The target is a bacterial FKBP-type peptidyl-prolyl cis-trans isomerase, an enzyme that helps proteins fold by speeding rotation of the peptide bond before proline. Its binding site is a pocket lined with aromatic and aliphatic side chains, bordered by charged residues and a glycine-rich loop.

Target sequence: MTTNPSGLQFEDTEVGTGLEAKAGQRVTVHYTGWLFKNGNKGKKFDSSKDRGDPFRFALGGGEVIRGWDEGVQGMKVGGTRMLVIPADMGYGARGAGGVIPPNATLLFEVELLSV

Starting minibinder, 86 residues: MSEEKEESESEREEKKEEFYDAMYEALDRVFERIDEEERIEMLESNLFEIYQKMLQYGRRNGISRDEVQEMFNEVVEEIRRRRRRR

Backbone model:
């Protein structure tokens, strides 16, 4: 895994062959998210694949958690990237309404579908 | 022009109240739909999707990521309290 100065970690499990995602573009992804504890995949809390509904957002635009705005940049269409997101780039100290615990590290598998 | 412009403080507060109500309505509908479909285990996956959609909506309305996060926590807790009493 590569670790950025922000503390975000990432690793491409599949490198795409298409266009590169850059800040300012609207991108479309599929994702699956888990709690990440002691270097291991924990409880799955979400997947866009389960809904069959890809998620679209303006990359780098503050429309998603900070870990996504940083972590999706540089992916190529057709690729899949694992993101390990520290709490301050995700839900923070408070978590999210009893679904995401306080100070949770998150693991996401993100598939870039288009830019 | 996007952040400074002509909005008064009263208009900004009104937009925040409308934002809160929209978030509550969207989340309450998810809880009700899952209840009706008896698919409680899918609650968690719907909440994250809505959270990110509300971040998108908040950006368009001058509501910060931190404000959205606080509102989301409050709304989800309130809905869950009400559902426990039903």
């Amino acid at each position: 895994m590569t670790t950025n100065p922000s503390g975000l970690q990432f690793e491409d499990t599949e490198v795409g062959t298409g266009l590169e995602a850059k800040a300012g573009q609207r991108v479309t992804v599929h994702y699956t998210g888990w709690l990440f504890k002691n270097g291991n995949k924990g409880k799955k809390f979400d997947s866009s694949k389960d809904r069959g509904d890809p998620f679209r957002f303006a990359l780098g635009g503050g429309e998603v958690i900070r870990g996504w705005d940083e972590g999706v940049q540089g992916m190529k269409v057709g690729g899949t990237r694992m993101l390990v997101i520290p709490a301050d780039m995700g839900y923070g100290a408070r978590g999210a309404g009893g679904v995401i615990p306080p100070n949770a590290t998150l693991l996401f598998e993100v598939e870039l579908l288009s830019v | 022009m996007s952040e400074e412009k002509e909005e008064s403080e009263s208009e900004r507060e009104e937009k925040k109240e409308e934002f809160y109500d929209a978030m509550y309505e969207a989340l309450d509908r998810v809880f009700e739909r899952i209840d009706e479909e008896e698919r409680i285990e899918m609650l968690e996956s719907n909440l994250f999707e809505i959270y990110q959609k509300m971040l998108q909506y908040g950006r368009r309305n001058g509501i910060s990521r931190d404000e959205v996060q606080e509102m989301f926590n409050e709304v989800v807790e309130e809905i869950r309290r009400r559902r426990r009493r039903r």

Every structure and outcome here is computed, and none has been checked by experiment. Each candidate makes changes to the binder's parent sequence, meaning the best design so far.

What does p.Gln69Leu do in helix 3?

Prediction: It scores about level with the parent sequence, which stays. Glutamine hydrogen-bonds to the backbone of target Tyr91, whereas leucine rests against that residue. The nonpolar contact may make up for the lost bond.

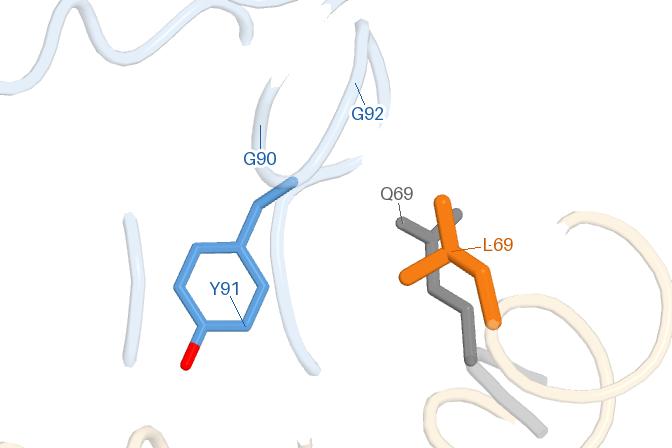
The p.Gln69Leu change near target Tyr91, with the old side chain gray, the new one orange and target residues blue. Each close-up shows one of several predicted models, with close polar atoms joined by dashes; the text follows the consensus of the predictions, so the two can differ.

How does the charge reversal p.Glu49Arg fare in helix 2?

Prediction: Computed binding is essentially unchanged, and the change is dropped. A salt bridge to target Arg51 becomes a contact between like charges, but the binder also sheds a negative charge near target Asp53. These effects may offset each other.

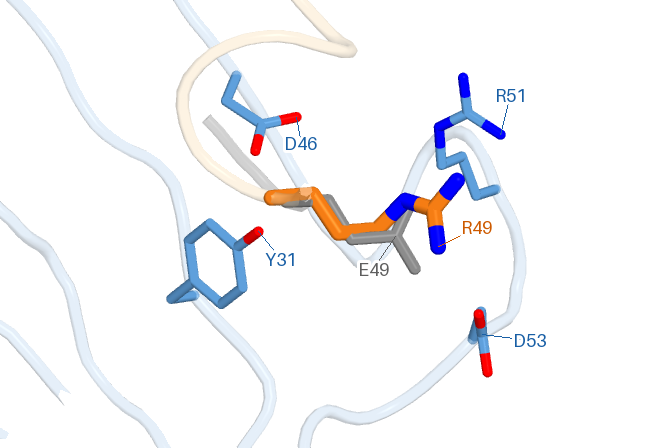
The p.Glu49Arg change beside target Arg51 and Asp53.

What happens with p.Glu49Pro + p.Arg65Val, in helices 2 and 3?

Prediction: The pair is predicted to weaken binding and is set aside. In the parent sequence, Glu49 and Arg65 form salt bridges with target Arg51 and Asp69, respectively. The candidate cannot be placed reliably, so its contacts are unknown. Proline may disrupt helix 2, though either change could be responsible.

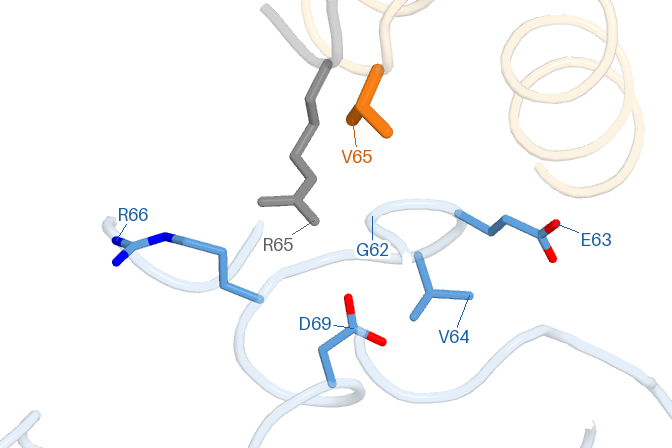
The p.Arg65Val change with target Val64, Arg66 and Asp69.

What comes of adding a charge to helix 2 with p.Leu55Arg?

Prediction: The candidate roughly ties with the parent sequence and is not kept. Leucine lies against target Glu63 and Val64, while arginine only grazes that loop. Elsewhere, binder Asn46 gains a hydrogen bond to target Arg51 and binder Glu44 loses its salt bridge to target Lys43, possibly an even trade.

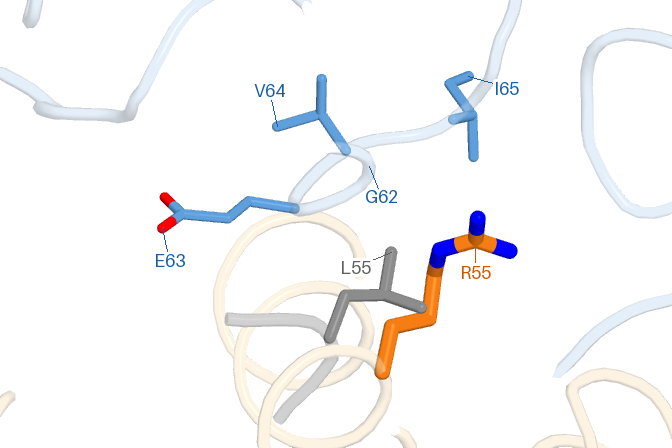
The p.Leu55Arg change beside target Gly62, Glu63, Val64 and Ile65.

How does helix 2 respond to p.Tyr51Trp + p.Gln56Met?

Prediction: This candidate scores below the parent sequence and is discarded. Binder Tyr51 originally touches target Tyr91, and binder Gln56 hydrogen-bonds to target Glu63 and the Arg56 backbone. No dependable arrangement emerges for the new complex, so contacts cannot explain the decline.

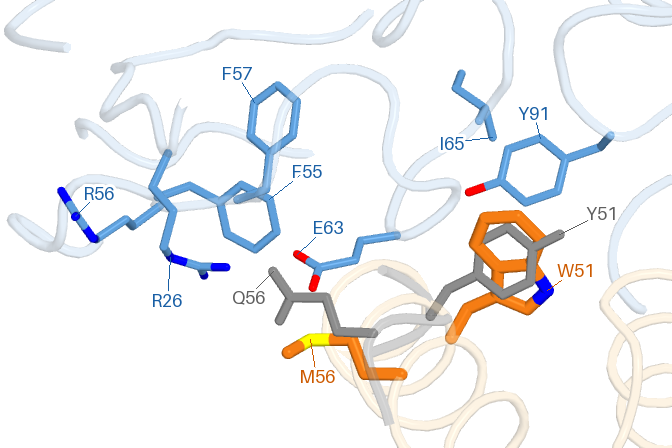
The p.Tyr51Trp + p.Gln56Met changes with target Phe55, Glu63 and Tyr91.

What is the effect of p.Arg65Phe in helix 3?

Prediction: The candidate is predicted to bind more tightly and becomes the parent sequence. Arginine bonds to the target's Val64 backbone and Asp69, but also sits by the target's positive Arg66. Phenylalanine instead nestles against target Ile65 and Tyr91. Nonpolar packing and relief from repulsion plausibly outweigh the lost polar bonds.

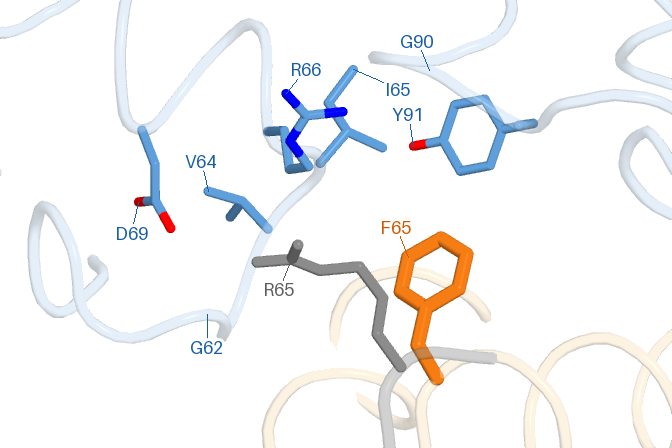
The p.Arg65Phe change among target Ile65, Arg66, Asp69 and Tyr91.

Where does p.Gln56Val, in helix 2, leave the design?

Prediction: It scores far above the parent sequence and is carried forward. Valine gives up glutamine's hydrogen bonds to target Arg56 and Glu63 while staying against target Phe55 and Glu63. Binder Gln52 gains a hydrogen bond to target Tyr91, and binder Phe48 recovers a contact with target Tyr31 lost in the previous step. The compact side chain may let the helix seat better.

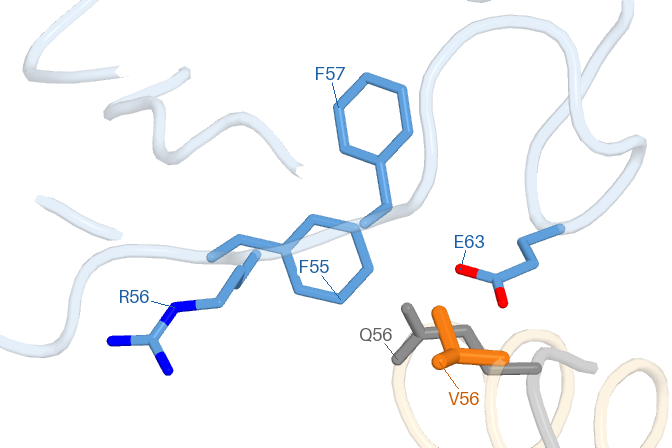
The p.Gln56Val change near target Phe55, Arg56 and Glu63.

What follows from swapping isomers in helix 2 with p.Leu47Ile?

Prediction: The change is predicted to weaken binding greatly, so leucine stays. Leucine contacts target Val99, and isoleucine also reaches target Phe45, Ala96 and Ile100. However, the binder shifts, and its Ser45 loses a hydrogen bond to target Asp46. Branching next to the backbone may force a poorer overall fit despite the added contacts.

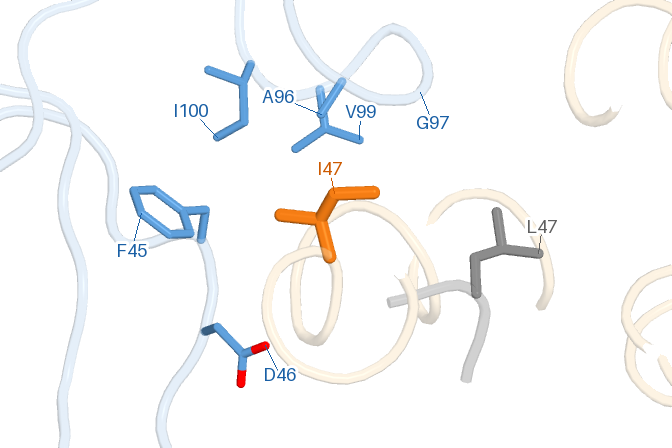
The p.Leu47Ile change near target Phe45, Val99 and Ile100, with the old binder overlaid on the new pose.

How do p.Glu49Gly + p.Leu55Gln play out in helix 2?

Prediction: Together they are predicted to strengthen binding, and both enter the parent sequence. Glycine loses the salt bridge to target Arg51 and only brushes the surface, but removes a negative charge near target Asp53. Glutamine, like the leucine it replaces, scarcely reaches target Glu63. The contacts offer no clear explanation, and neither change can be credited alone.

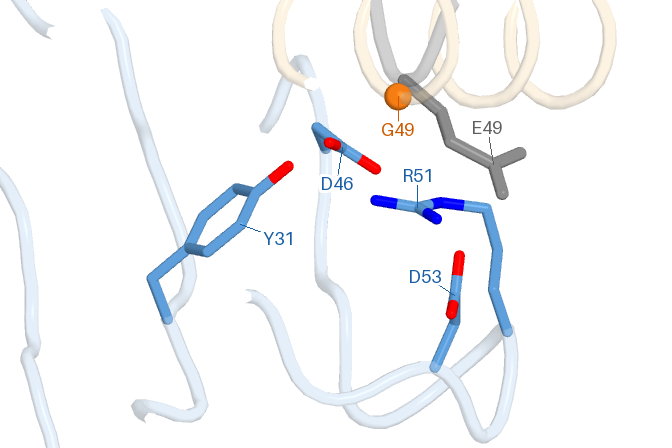
The p.Glu49Gly change with target Asp46, Arg51 and Asp53.

What about p.Leu47Met + p.Phe65His, spanning helices 2 and 3?

Prediction: This candidate is predicted to bind more weakly and is dropped. Methionine firms up leucine's faint contact with target Val99. Histidine, though, touches only target Val64, where phenylalanine also meets Glu63, Ile65 and Tyr91. The smaller, more polar ring is a plausible cause, although it is not tested alone.

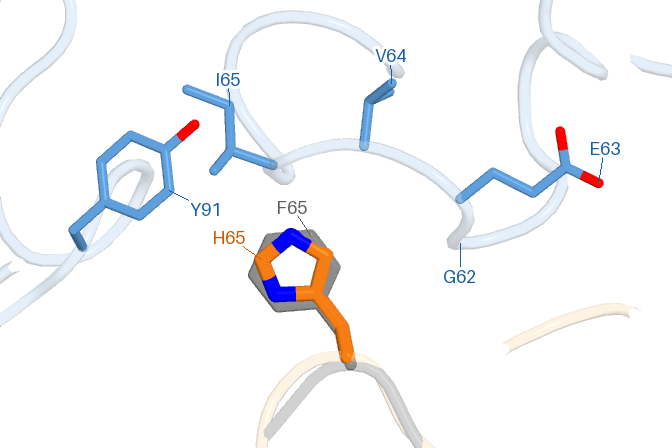
The p.Phe65His change beside target Val64, Ile65 and Tyr91.

What does a smaller side chain, p.Val56Ala, do in helix 2?

Prediction: It scores below the parent sequence, so valine remains. Alanine still touches target Glu63 but no longer reaches target Phe55. Alongside the glutamine result, this suggests the position needs a compact side chain with enough nonpolar bulk to meet that ring.

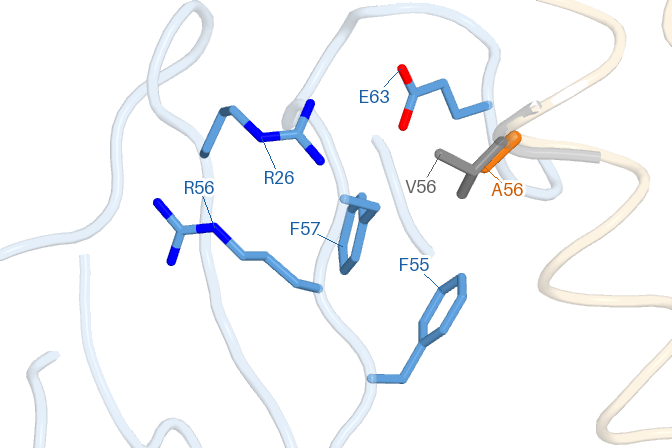
The p.Val56Ala change near target Phe55 and Glu63.

How does p.Arg60Lys, in helix 2, compare?

Prediction: It scores about the same, and arginine is retained. Either side chain puts a positive charge near target Arg26, so any repulsion probably persists.

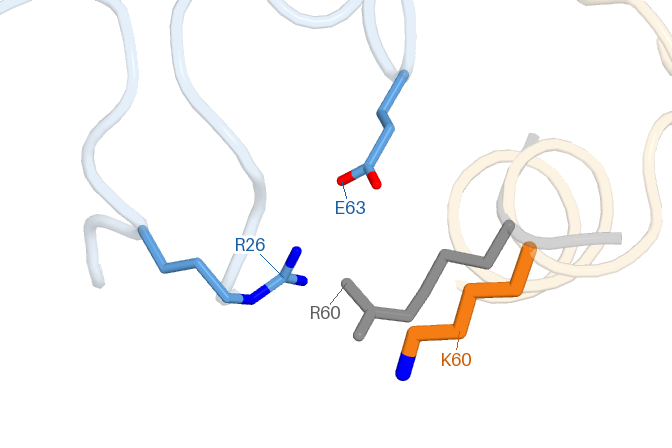
The p.Arg60Lys change with target Arg26 and Glu63.

What results from p.Tyr51Val + p.Arg59Phe in helix 2?

Prediction: Binding is predicted to weaken, and neither change is kept. Valine loses tyrosine's contact with target Tyr91 and finds no lasting partner. Phenylalanine lies along target Gly61, Gly62 and Glu63 without arginine's hydrogen bond to the Gly61 backbone. Either loss could matter.

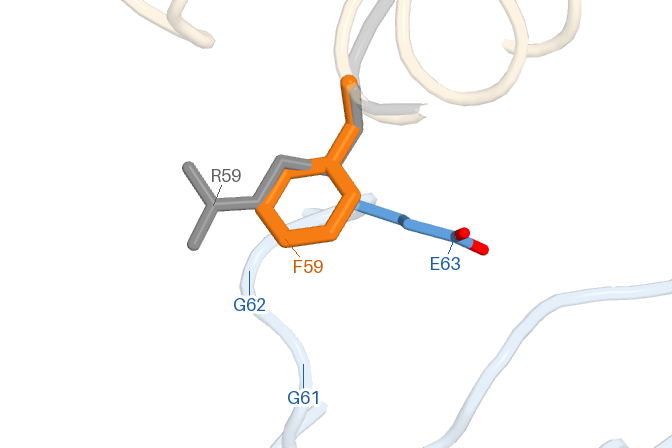
The p.Arg59Phe change beside target Gly61, Gly62 and Glu63.

What happens when p.Tyr51Phe removes a hydroxyl from helix 2?

Prediction: Modelled binding holds roughly steady, and the parent sequence stands. Phenylalanine preserves the contact with target Tyr91 and adds target Ala96, suggesting that the ring matters more than the hydroxyl.

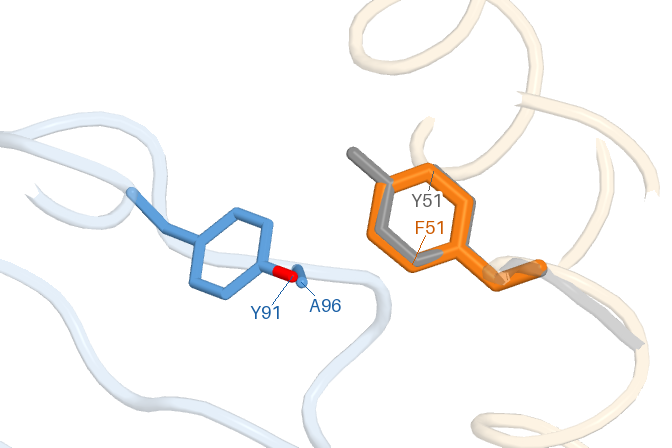
The p.Tyr51Phe change near target Tyr91 and Ala96.

How does p.Phe72Leu fare in helix 3?

Prediction: It scores far below the parent sequence and is discarded. Phenylalanine lies against target Ala96 and Gly97, whereas leucine makes no consistent contact. Binder Gln69 also loses its hydrogen bonds to the backbone of target Tyr91 and Gly95. The broad ring may steady the binder against this loop.

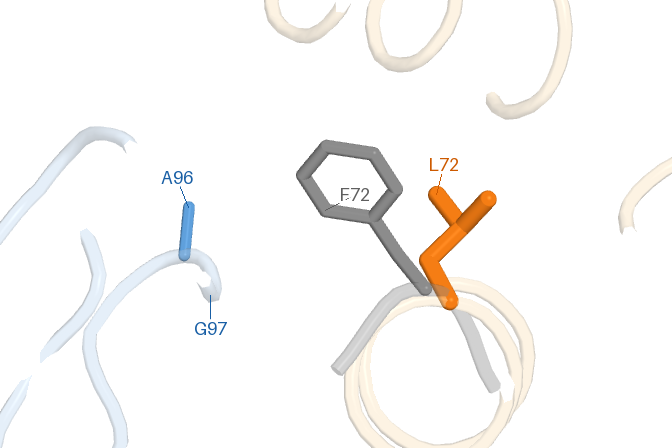
The p.Phe72Leu change beside target Ala96 and Gly97.

What does p.Arg59Tyr do in helix 2?

Prediction: The candidate scores on a par with the parent sequence, which stays. Like arginine, tyrosine hydrogen-bonds to the backbone of target Gly61 and touches target Glu63, so the positive charge appears dispensable.

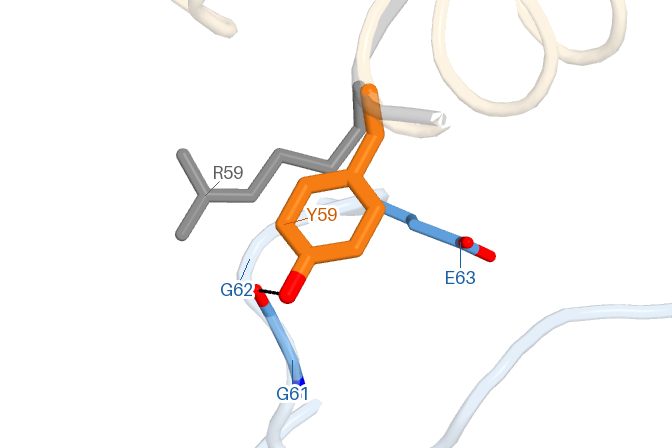
The p.Arg59Tyr change with target Gly61, Gly62 and Glu63.

The best design carries p.Glu49Gly + p.Leu55Gln + p.Gln56Val + p.Arg65Phe. It scores far above the starting design, and its interface is predicted with confidence.

Final sequence: MSEEKEESESEREEKKEEFYDAMYEALDRVFERIDEEERIEMLESNLFGIYQKMQVYGRRNGISFDEVQEMFNEVVEEIRRRRRRR

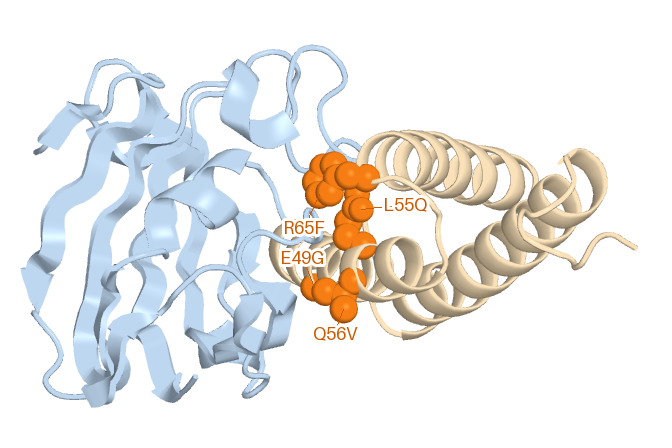
The final complex, with the target pale blue, the binder pale orange and side chains that differ from the start as orange spheres.

For this target, the predictions favor well-fitted nonpolar side chains: binder Val56 against target Phe55, binder Phe65 against target Ile65 and Tyr91, and binder Phe72 against target Ala96 and Gly97. Binder Phe48 occupies the aromatic pocket, though it is never varied. Around this core, binder position 51 accepts tyrosine or phenylalanine, and position 59 accepts arginine or tyrosine as a hydrogen-bond donor. The binder's Gly49 and Gln55 are favored as a pair, and the starting salt bridges at positions 49 and 65 appear expendable.

The predictions argue against isoleucine at binder position 47, alanine or glutamine at 56, and leucine at 72. Paired changes cast less certain doubt on proline at 49, valine or tryptophan at 51, and valine or histidine at 65. Extra contacts alone are a poor guide, since the favored side chains are those that fit their patch while leaving the rest of the binder seated.